Designing a nanobody against Arabidopsis BUB3.3

Our target is BUB3.3, a mitotic checkpoint protein from Arabidopsis thaliana. The site is built mostly from loops, with a few strand residues, and mixes acidic and aromatic side chains.

Target sequence: MSGDRLEFENPIEDAVSRLRFSPQSNNLLVASWDSYLRLYDVESSSLSLELNSQAALLDCCFENESTSFTSGSDGFIRRYDLNAGTVDTIGRHDDISTSIVYSYEKGEVISTGFDEKIKFWDTRQRESLVFSTDAGGAVGCVTVSGNNLVVCVDASMHIYDLRNLDEAFQSYASQVEVPIRCITSVPYSRGYAVGSVDGRVAVDFPNTSCSSEIKYSFRCHPKSRNGRLDGVCINAIEFSPCGSGTFVTGDNEGYVISWNAKSRRRLNELPRYSNSIASLAFDHTGELLAIASSHTYQDAKEKEEAPQVFIHRL

Starting nanobody: QVQLQESGGGLVQPGGSLRLSCAASGFTFSSYAMSWVRQAPGEGREWVSSISWSGGSTHYADSVKGRFTIARDNVKNTLYLLMDSLKSDDTAVYYCAKHSYGLPWSRFDYWGQGTQVTVSS

Here is the predicted structure of the unmutated complex.
């Protein structure tokens, strides 16, 4: 296992669902099924706060250094004041809320859930819910980049133009042809990288007119899984912010592998972690990688050892 | 204290139907996922079906898909299992189980006492 293990005042007692670095600092959010949102200052190696909620937290995001949000198993969208150490609710989905992201282009929080809705929240308004639209199915994962919101439904990407939300979404079939488990934006293009439940990565370029943006796909473990038809689920995929084309994948076998999307090469593999890799996050400089070694409840064969969070220096 | 009480079991002929109920009390029923689990004589427990807290997400074991329907009534705090096209290998004690969260794949924390379903001619 590689990197420095983080220590918490209240040990993590159930799955880690999401790690997120601040876009401006080395503050790290840790969302967990144990109902705590934790804020860790990686630079000082100290826990800044732990805020308890009444549900499993399934995703989190920063608005800024003082405000963050979570989505939860009870459908509530919660707002956290990181300075005051308080939490309140701003709204709810009609079933499990699985993903939450912040759009700087709109200044809004975007959430998705098993009610097949995409909801937009603006806490600057008297009524926080400002828009709601159909996702076209149960959302598996989400990313936002510039004016584009992408929600994954089965093997398809449903692409919304944030400037024209009244118009129908564009459906784009991913090369993986099986359910998409994770998605991230390619930082130097209009492309997206997806990880599938069967261990494939695809890099897709919806609506490209650039002849050099050629889609491709590959298996992360061509020989690491003996005889399994469904492969090893890719739980996390993240690009380094430094523009080199480096990205990382994390899977249900506890492997963290780095790749280069421009050269299409496998770069490096970290020593195997004891649990599945539930989440990965780069800090804003690309010098640090946060790694959650945790069960995900997505595969009954997963080990359920104590969840741990590591900081790997690159 | 959490209480889960199953009812509606009985003796039925192959091809017949039954509707099981599970009355829940002692917790906020509408906040948690629920499941049905069965146990045949001399066998381990077998997961049958799960439903999310709202009822919007349902899941079934392959052995029962297309024949069984899970449902919940969050006003009456009751979980249901409608069983159609029953076979002799559906004979088991059927248990109502409460999940730890609103997610149908989370751990179970409480179980009912079970109701017997017997399918025989």
């Amino acid at each position: 296992m590689s990197g420095d293990r983080l220590e918490f005042e209240n040990p993590i007692e159930d799955a880690v669902s999401r790690l997120r670095f601040s876009p401006q600092s080395n503050n790290l959010l840790v969302a967990s099924w144990d109902s705590y949102l934790r804020l860790y200052d990686v630079e000082s190696s100290s826990l800044s706060l732990e805020l308890n909620s009444q549900a499993a937290l399934l995703d989190c995001c920063f608005e800024n250094e003082s405000t963050s949000f979570t989505s939860g198993s009870d459908g509530f969208i919660r707002r956290y004041d990181l300075n005051a150490g308080t939490v309140d609710t701003i709204g709810r989905h009609d079933d499990i809320s699985t993903s939450i992201v912040y759009s700087y282009e709109k200044g809004e929080v975007i959430s998705t859930g098993f009610d097949e809705k995409i909801k937009f929240w603006d806490t600057r308004q008297r009524e926080s819910l400002v828009f709601s639209t159909d996702a076209g199915g149960a959302v598996g994962c989400v990313t936002v980049s510039g004016n584009n919101l992408v929600v994954c439904v089965d093997a398809s990407m449903h692409i919304y133009d944030l400037r024209n939300l009244d118009e129908a979404f564009q459906s784009y079939a991913s090369q993986v042809e099986v359910p998409i488990r994770c998605i991230t934006s390619v930082p130097y293009s209009r492309g997206y990288a997806v990880g599938s439940v069967d261990g494939r990565v695809a890099v897709d370029f919806p609506n490209t007119s650039c002849s050099s943006e050629i889609k491709y796909s590959f298996r992360c473990h061509p020989k690491s899984r003996n005889g399994r038809l469904d492969g090893v689920c890719i739980n996390a995929i993240e690009f380094s912010p430094c523009g080199s084309g480096t990205f990382v994948t994390g899977d249900n076998e506890g492997y963290v592998i780095s790749w280069n999307a421009k050269s299409r090469r496998r770069l490096n593999e970290l020593p195997r972690y004891s649990n599945s890799i539930a989440s990965l996050a780069f800090d804003h400089t690309g010098e640090l990688l946060a790694i959650a070694s945790s069960h995900t409840y997505q595969d009954a064969k997963e080990k359920e050892e104590a969840p741990q969070v590591f900081i790997h220096r690159l | 204290q959490v209480q889960l009480q199953e009812s509606g079991g009985g003796l039925v002929q192959p091809g017949g139907s039954l509707r099981l109920s599970c009355a829940a009390s002692g917790f906020t029923f509408s906040s948690y996922a629920m499941s049905w689990v069965r146990q045949a004589p001399g066998e381990g427990r077998e997961w049958v079906s799960s439903i999310s807290w709202s009822g919007g997400s349902t899941h079934y074991a392959d052995s029962v898909k297309g024949r069984f329907t899970i449902a919940r009534d969050n006003v009456k705090n009751t979980l249901y299992l409608l069983m159609d096209s029953l076979k002799s290998d559906d004979t088991a004690v059927y248990y109502c189980a409460k999940h730890s969260y609103g997610l149908p794949w989370s751990r179970f924390d409480y179980w009912g006492q079970g109701t017997q379903v017997t399918v025989s001619s």

All structures and binding effects here are computed predictions, not measurements. Numbering runs sequentially along each chain, rather than by an antibody scheme. Each variant is compared with the parent sequence, the best design so far. We begin with a nanobody that has no reliable placement on the target.

Q: If the binder carries A33S/H59Y, in CDR1 and CDR2, does predicted binding get stronger?

A: No, it stays about the same, and we keep the parent. Neither design is placed reliably enough to read contacts.

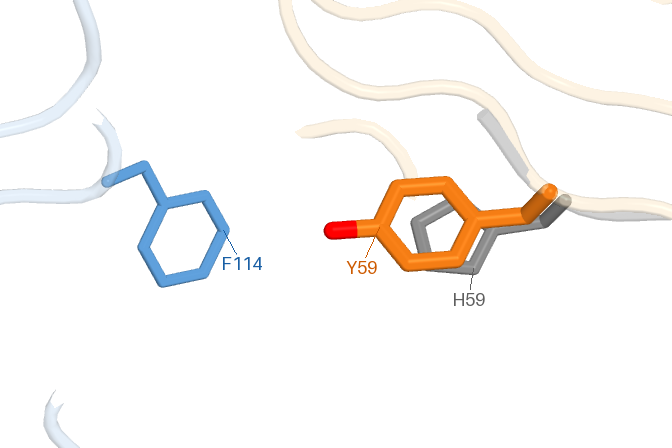
H59Y is shown with target F114, the old side chain in gray, the new in orange and the target in blue. These views use one predicted model apiece and draw its polar contacts as dashes; the text counts only contacts that most of the models share.

Q: Would W53K/G102N, in CDR2 and CDR3, be expected to bind less well than the parent?

A: Yes, weaker binding is predicted. Losing an aromatic ring or a flexible glycine might matter, but there is no trustworthy pose to tell us.

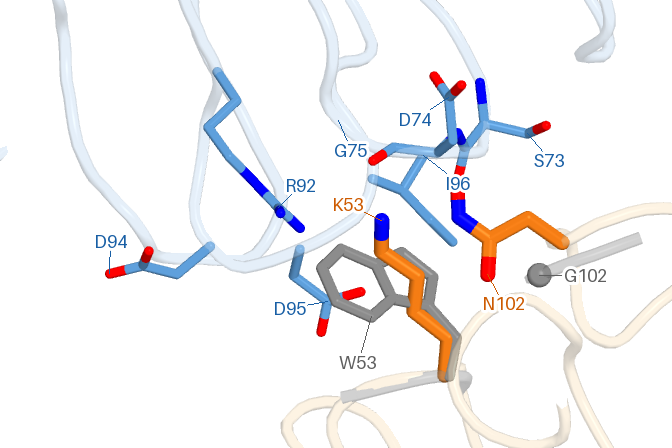
W53K/G102N is shown with target S73, D74, R92, D94 and D95.

Q: In your view, is S31E/H59Y, in CDR1 and CDR2, predicted to make the binder stick better?

A: No, predicted binding stays roughly where it is. The placement remains uncertain, and the parent stands.

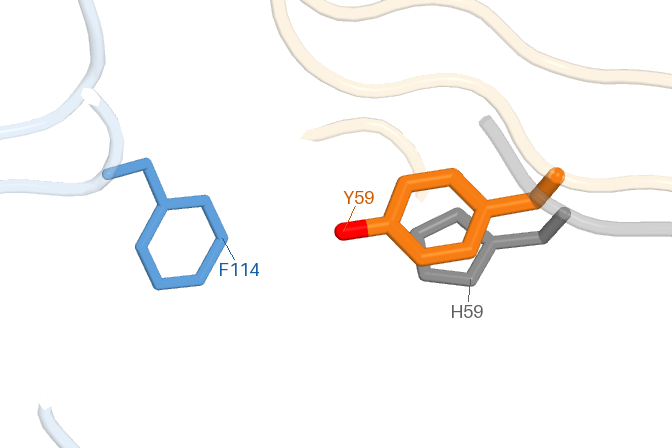
H59Y is shown with target F114.

Q: Is predicted binding preserved in the S30D/H59Y variant?

A: Preserved and slightly improved, making this the parent sequence. A pose emerges, with a backbone hydrogen bond from D30 in CDR1 to target R92, and binder Y59 grazing target F114. Earlier variants with H59Y show no gain, which hints at D30, though neither swap is tested alone.

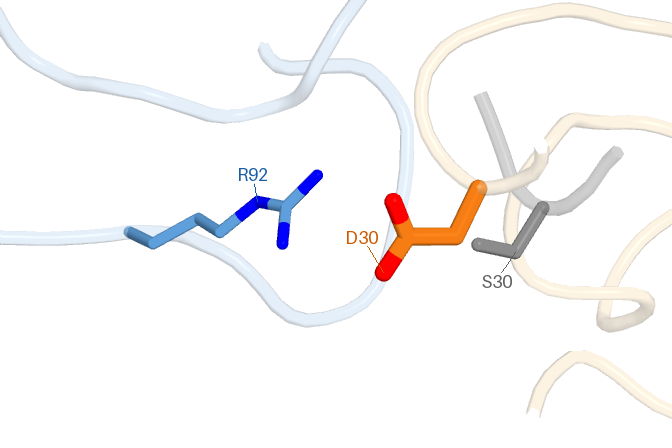
S30D is shown with target R92.

Q: With G56V/S106Y, does modelled binding get stronger?

A: No, it is about the same, so the parent stays. In CDR2, G56 brushes target D95, whereas V56 rests against target E116. In CDR3, S106 skims target W33, whereas Y106 hydrogen bonds to target D14 and lies against W33 and Y297. Neighbouring CDR2 residues both gain and lose contacts, so the effects may cancel.

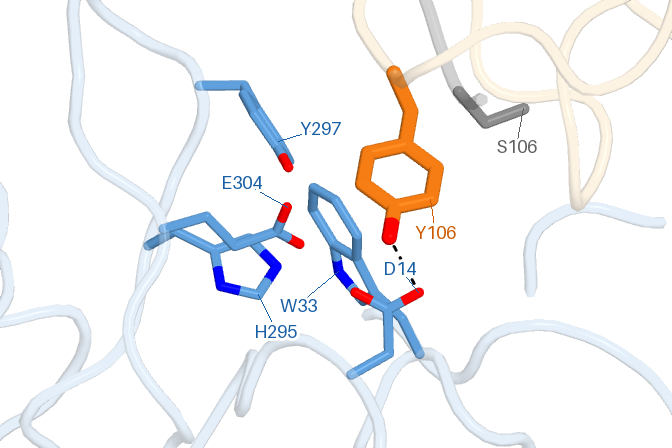
S106Y is shown with target D14, W33 and Y297.

Q: Is D30S/S100R expected to bind less well?

A: No, comparable binding is expected, and the parent is unchanged. Position 100 in CDR3, previously without lasting contact, forms a salt bridge to target D14, while position 30 loses its bond to target R92. One may offset the other.

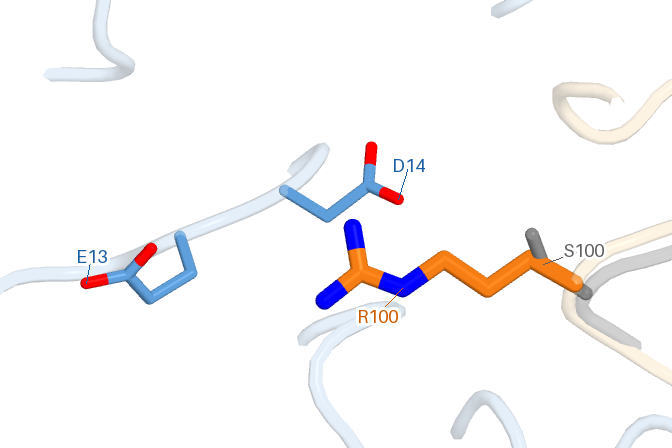
S100R is shown with target E13 and D14.

Q: Is D30S/Y110V predicted to help the binder stick?

A: Yes, predicted binding improves slightly, and this becomes the parent. Position 30 again releases target R92, and position 110 in CDR3 stays off the target before and after. Binder R107 gains a hydrogen bond to target H295 and packing against Y297, suggesting an indirect effect through the loop.

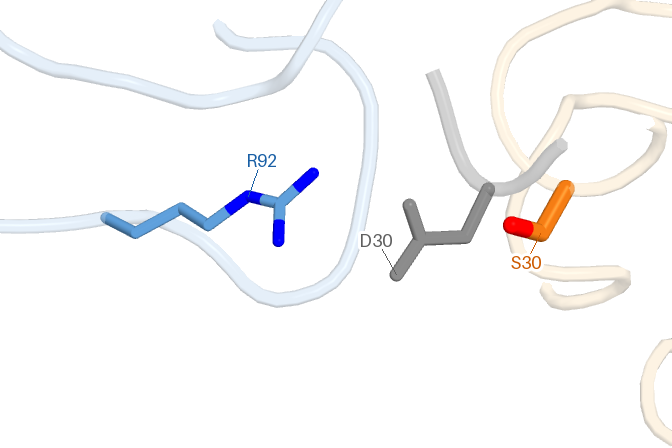
D30S is shown with target R92.

Q: Does modelled binding hold up in the S106R/V110Y variant?

A: No, predicted binding falls sharply, and the pose becomes unreliable. In the parent, binder S106 sits against target W33 while V110 makes no lasting contact. A long, charged arginine may fit poorly there, although the swaps are not separated.

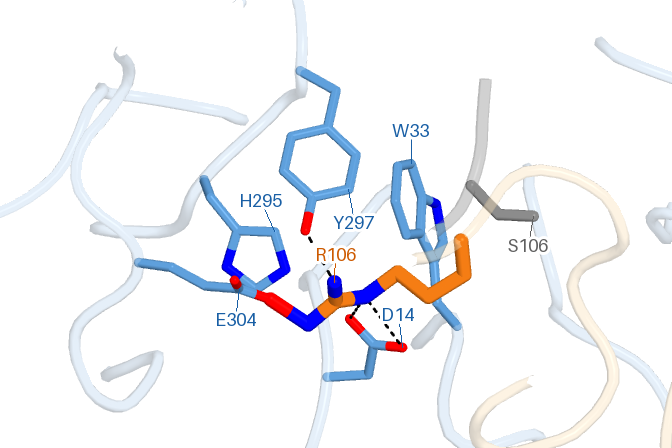
S106R is shown with target D14, W33 and Y297.

Q: If the binder carries G56K/L103I/S106A, does predicted binding strengthen?

A: Yes, greatly, and all three swaps enter the parent. Where binder G56 only brushes target D95, K56 lies against D94 and D115, plausibly suiting this acidic patch. In CDR3, I103 keeps leucine's contacts with target W33, L58, S73 and I96, while A106 touches W33 more lightly than serine does. We cannot credit any single swap.

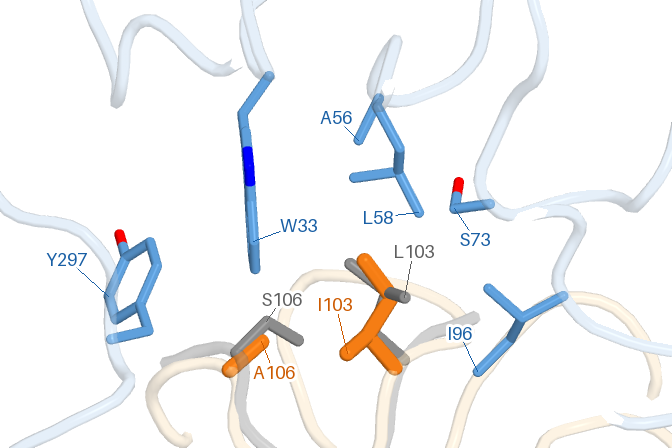
L103I/S106A is shown with target W33, L58, S73 and I96.

Q: Would weaker binding be expected from K56N/R107K?

A: Yes, weaker binding is predicted. Binder N56 hydrogen bonds to the backbone of target D94 and meets D95, but gives up the positive charge and the D115 contact. At 107, arginine's salt bridge to target D14 and its hydrogen bond and packing with Y297 give way to a lysine salt bridge with E304. Either exchange could be costly.

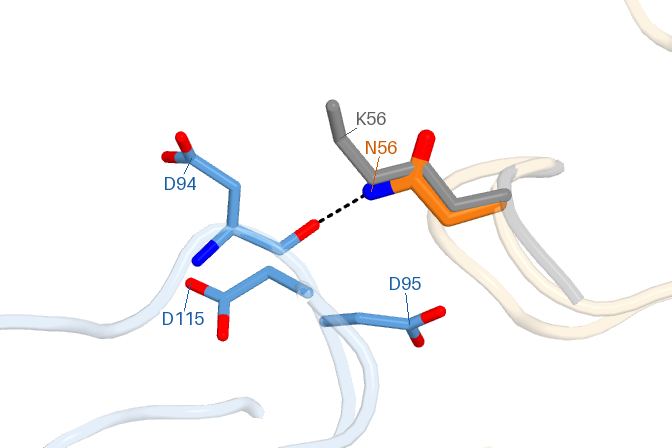
K56N is shown with target D94, D95 and D115.

Q: What do you think: is W53N/S54N/R107K expected to make the binder stick better?

A: No, predicted binding is far worse, with no dependable pose. In the parent, W53 hydrogen bonds to the backbone of target S73 and lies across D74, R92, D94 and D95, while binder S54 hydrogen bonds to target D94 and D95. Asparagines probably cannot reproduce that fit, though losing binder R107 may contribute.

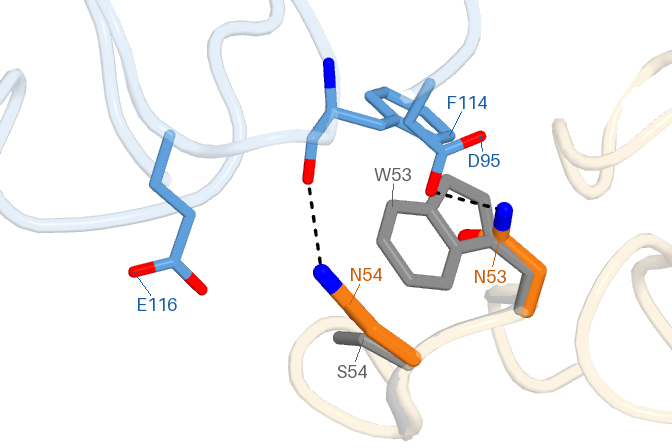
W53N/S54N is shown with target D95, F114 and E116, the old binder laid onto the new pose.

Q: Is modelled binding preserved with S57V/Y59F/S100K?

A: Preserved and improved, so we carry all three forward. In CDR2, positions 57 and 59 go from grazing target F114 to packing against it, joined by binder P104. Binder K100 adds a salt bridge to target D14, while binder I103 loses target I96. Nonpolar groups around an aromatic ring make chemical sense, as does pairing charges, but their shares are unknown.

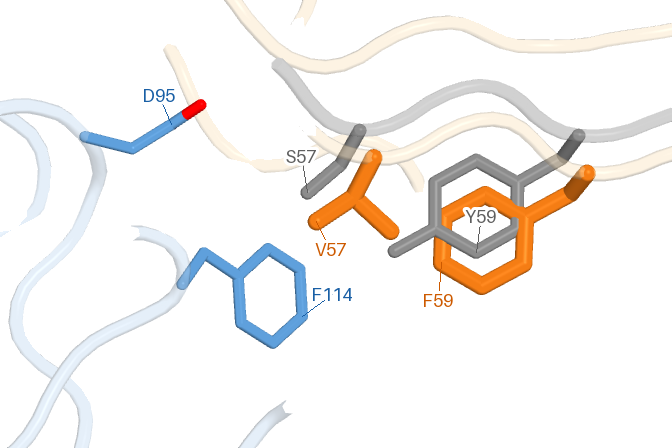
S57V/Y59F is shown with target D95 and F114.

Q: Would V57I/R107K strengthen predicted binding?

A: No, it stays about the same, and the parent remains. The larger I57 keeps target F114 and also reaches E116 and A138. Binder K107 retains the salt bridge that arginine now makes with target E304, but loses the hydrogen bond to Y297. The gains and losses may balance.

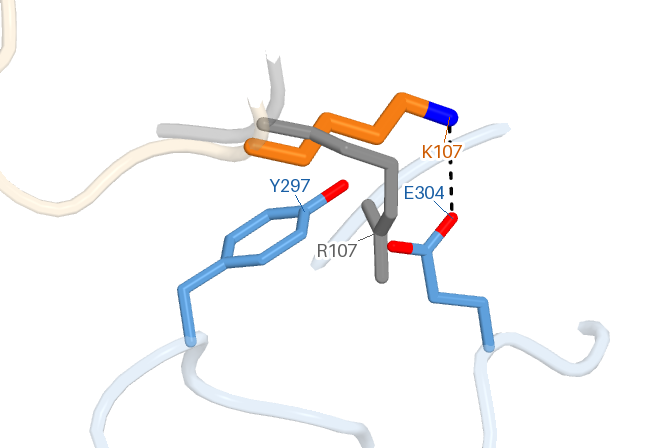
R107K is shown with target Y297 and E304.

Q: Is Y101V, in CDR3, predicted to bind less well?

A: Yes, slightly weaker binding is expected. Tyrosine lies against target D14, W33 and A56, hydrogen bonding to D14 and the W33 backbone. Valine keeps only A56, and binder K100 loses its salt bridge. This lone swap suggests that tyrosine's reach and hydroxyl help modestly.

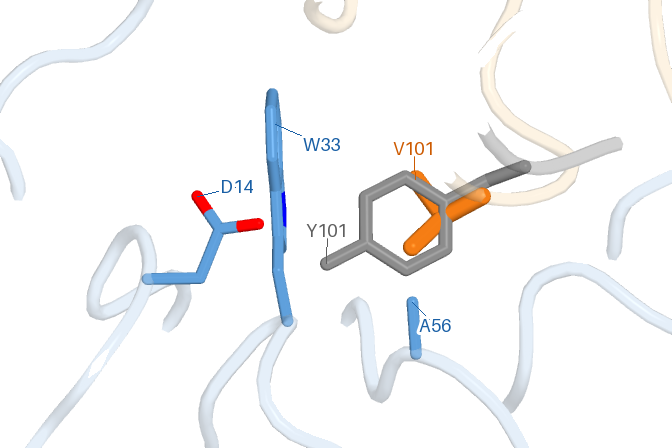
Y101V is shown with target D14, W33 and A56.

Q: Does F27G/V57I give the binder a better predicted grip?

A: Yes, predicted binding improves, and this becomes the parent. Binder I57 again extends from target F114 to E116 and A138. Position 27 in CDR1 has no lasting target contact either way. Since V57I brings no gain alongside R107K, contacts do not fully explain this result, and F27G may act indirectly.

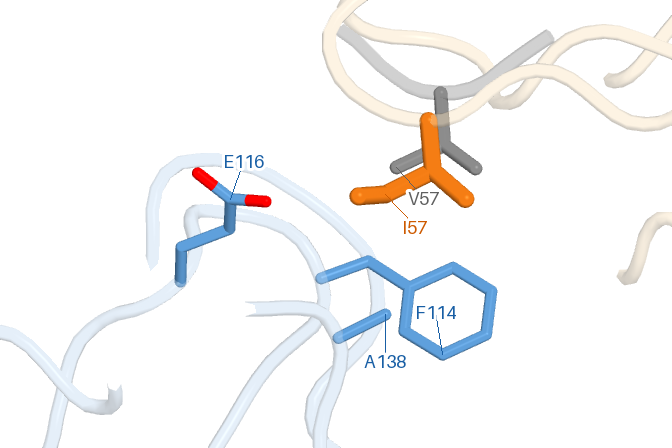
V57I is shown with target F114, E116 and A138.

Q: Is modelled binding preserved in the F59L variant?

A: No, predicted binding is slightly reduced. Binder F59 rests against target F114, a contact leucine does not maintain, and binder K56 loses target E116. The aromatic ring seems to span this gap better.

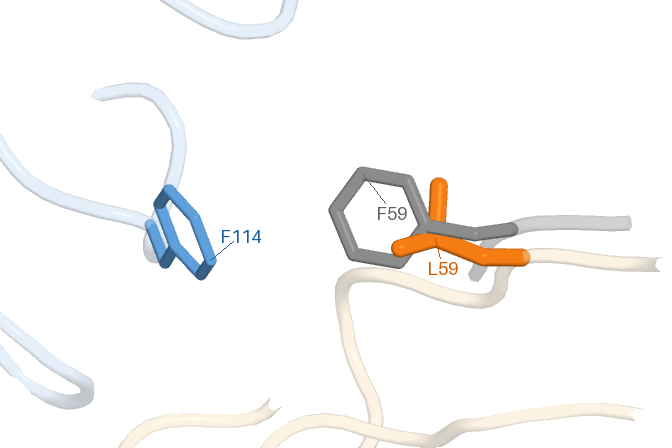
F59L is shown with target F114.

Q: If we introduce R107K/V110H, does computed binding get stronger?

A: No, it is about the same, and we keep the parent. Like arginine, lysine at 107 meets target Y297 and pairs with E304, so either positive side chain appears adequate here. Position 110 remains off the interface.

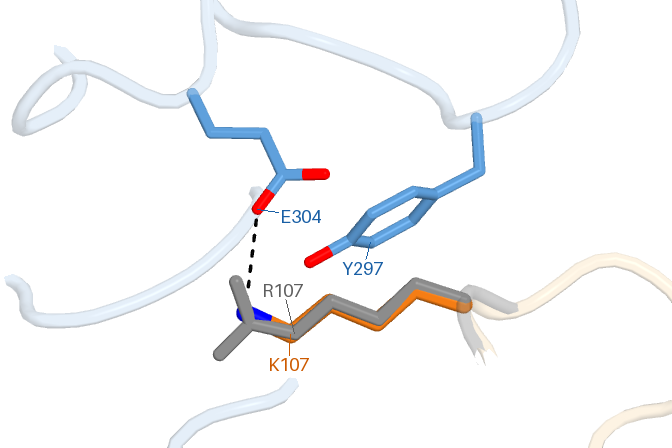
R107K is shown with target Y297 and E304.

Q: Would I57V/K65R/V110Y be expected to bind less well?

A: No, comparable binding is predicted, and the parent stands. Binder V57 loses target E116 but keeps F114 and A138, while binder K56 gains contact with F114. Neither framework position 65 nor position 110 engages the target, before or after.

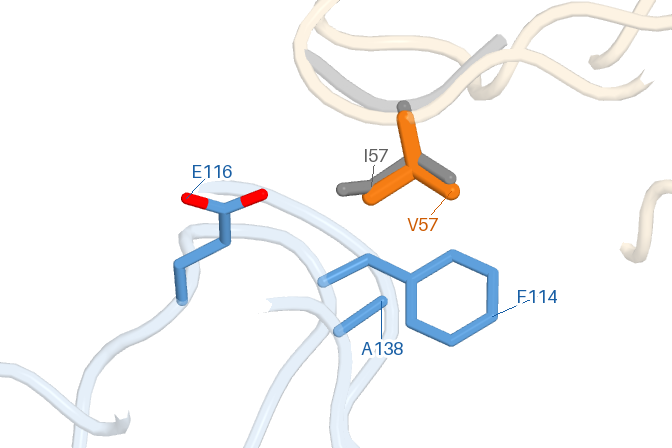
I57V is shown with target F114, E116 and A138.

The best design overall is the parent produced by F27G/V57I. Relative to the start it carries F27G/G56K/S57I/H59F/S100K/L103I/S106A/Y110V, and it is predicted to bind far better, through a confidently modelled interface.

Final sequence: QVQLQESGGGLVQPGGSLRLSCAASGGTFSSYAMSWVRQAPGEGREWVSSISWSGKITFYADSVKGRFTIARDNVKNTLYLLMDSLKSDDTAVYYCAKHKYGIPWARFDVWGQGTQVTVSS

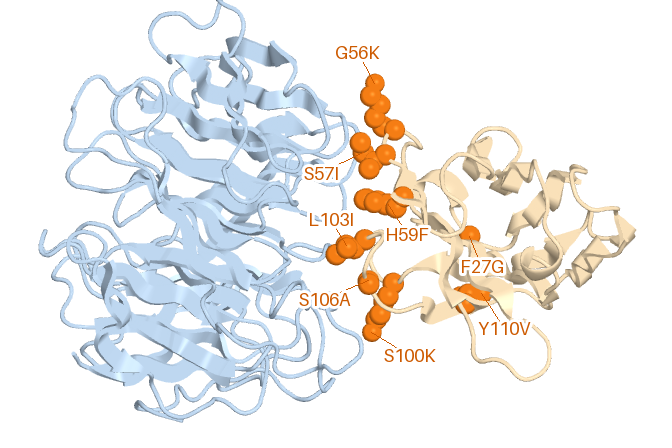
The final complex is shown with the target in pale blue, the binder in pale orange and side chains that differ from the start as orange spheres.

So what does BUB3.3 want from a binder? The predictions favor an interface carried by CDR2 and CDR3. In CDR2, they favor small hydrogen bonding residues, S52 and S54, at target D95, the broad ring of W53 across target D74 and D94 to I96, and lysine at 56 beside the acidic D115 and E116. Target F114 suits nonpolar company: valine or isoleucine at binder 57, phenylalanine at 59 and proline at 104.

In CDR3, they favor Y101 reaching target D14, with binder I103, W105 and A106 gathered around target W33, and a positive side chain at 107 facing target Y297 and E304. Binder positions 27, 100 and 110 show no direct contact in the final model, so their roles are less certain.

The predictions argue against shrinking the aromatics at 59 and 101, each at a slight cost. They also caution against replacing W53 or S54, or placing asparagine at 56 or arginine at 106, though those warnings come from combined swaps.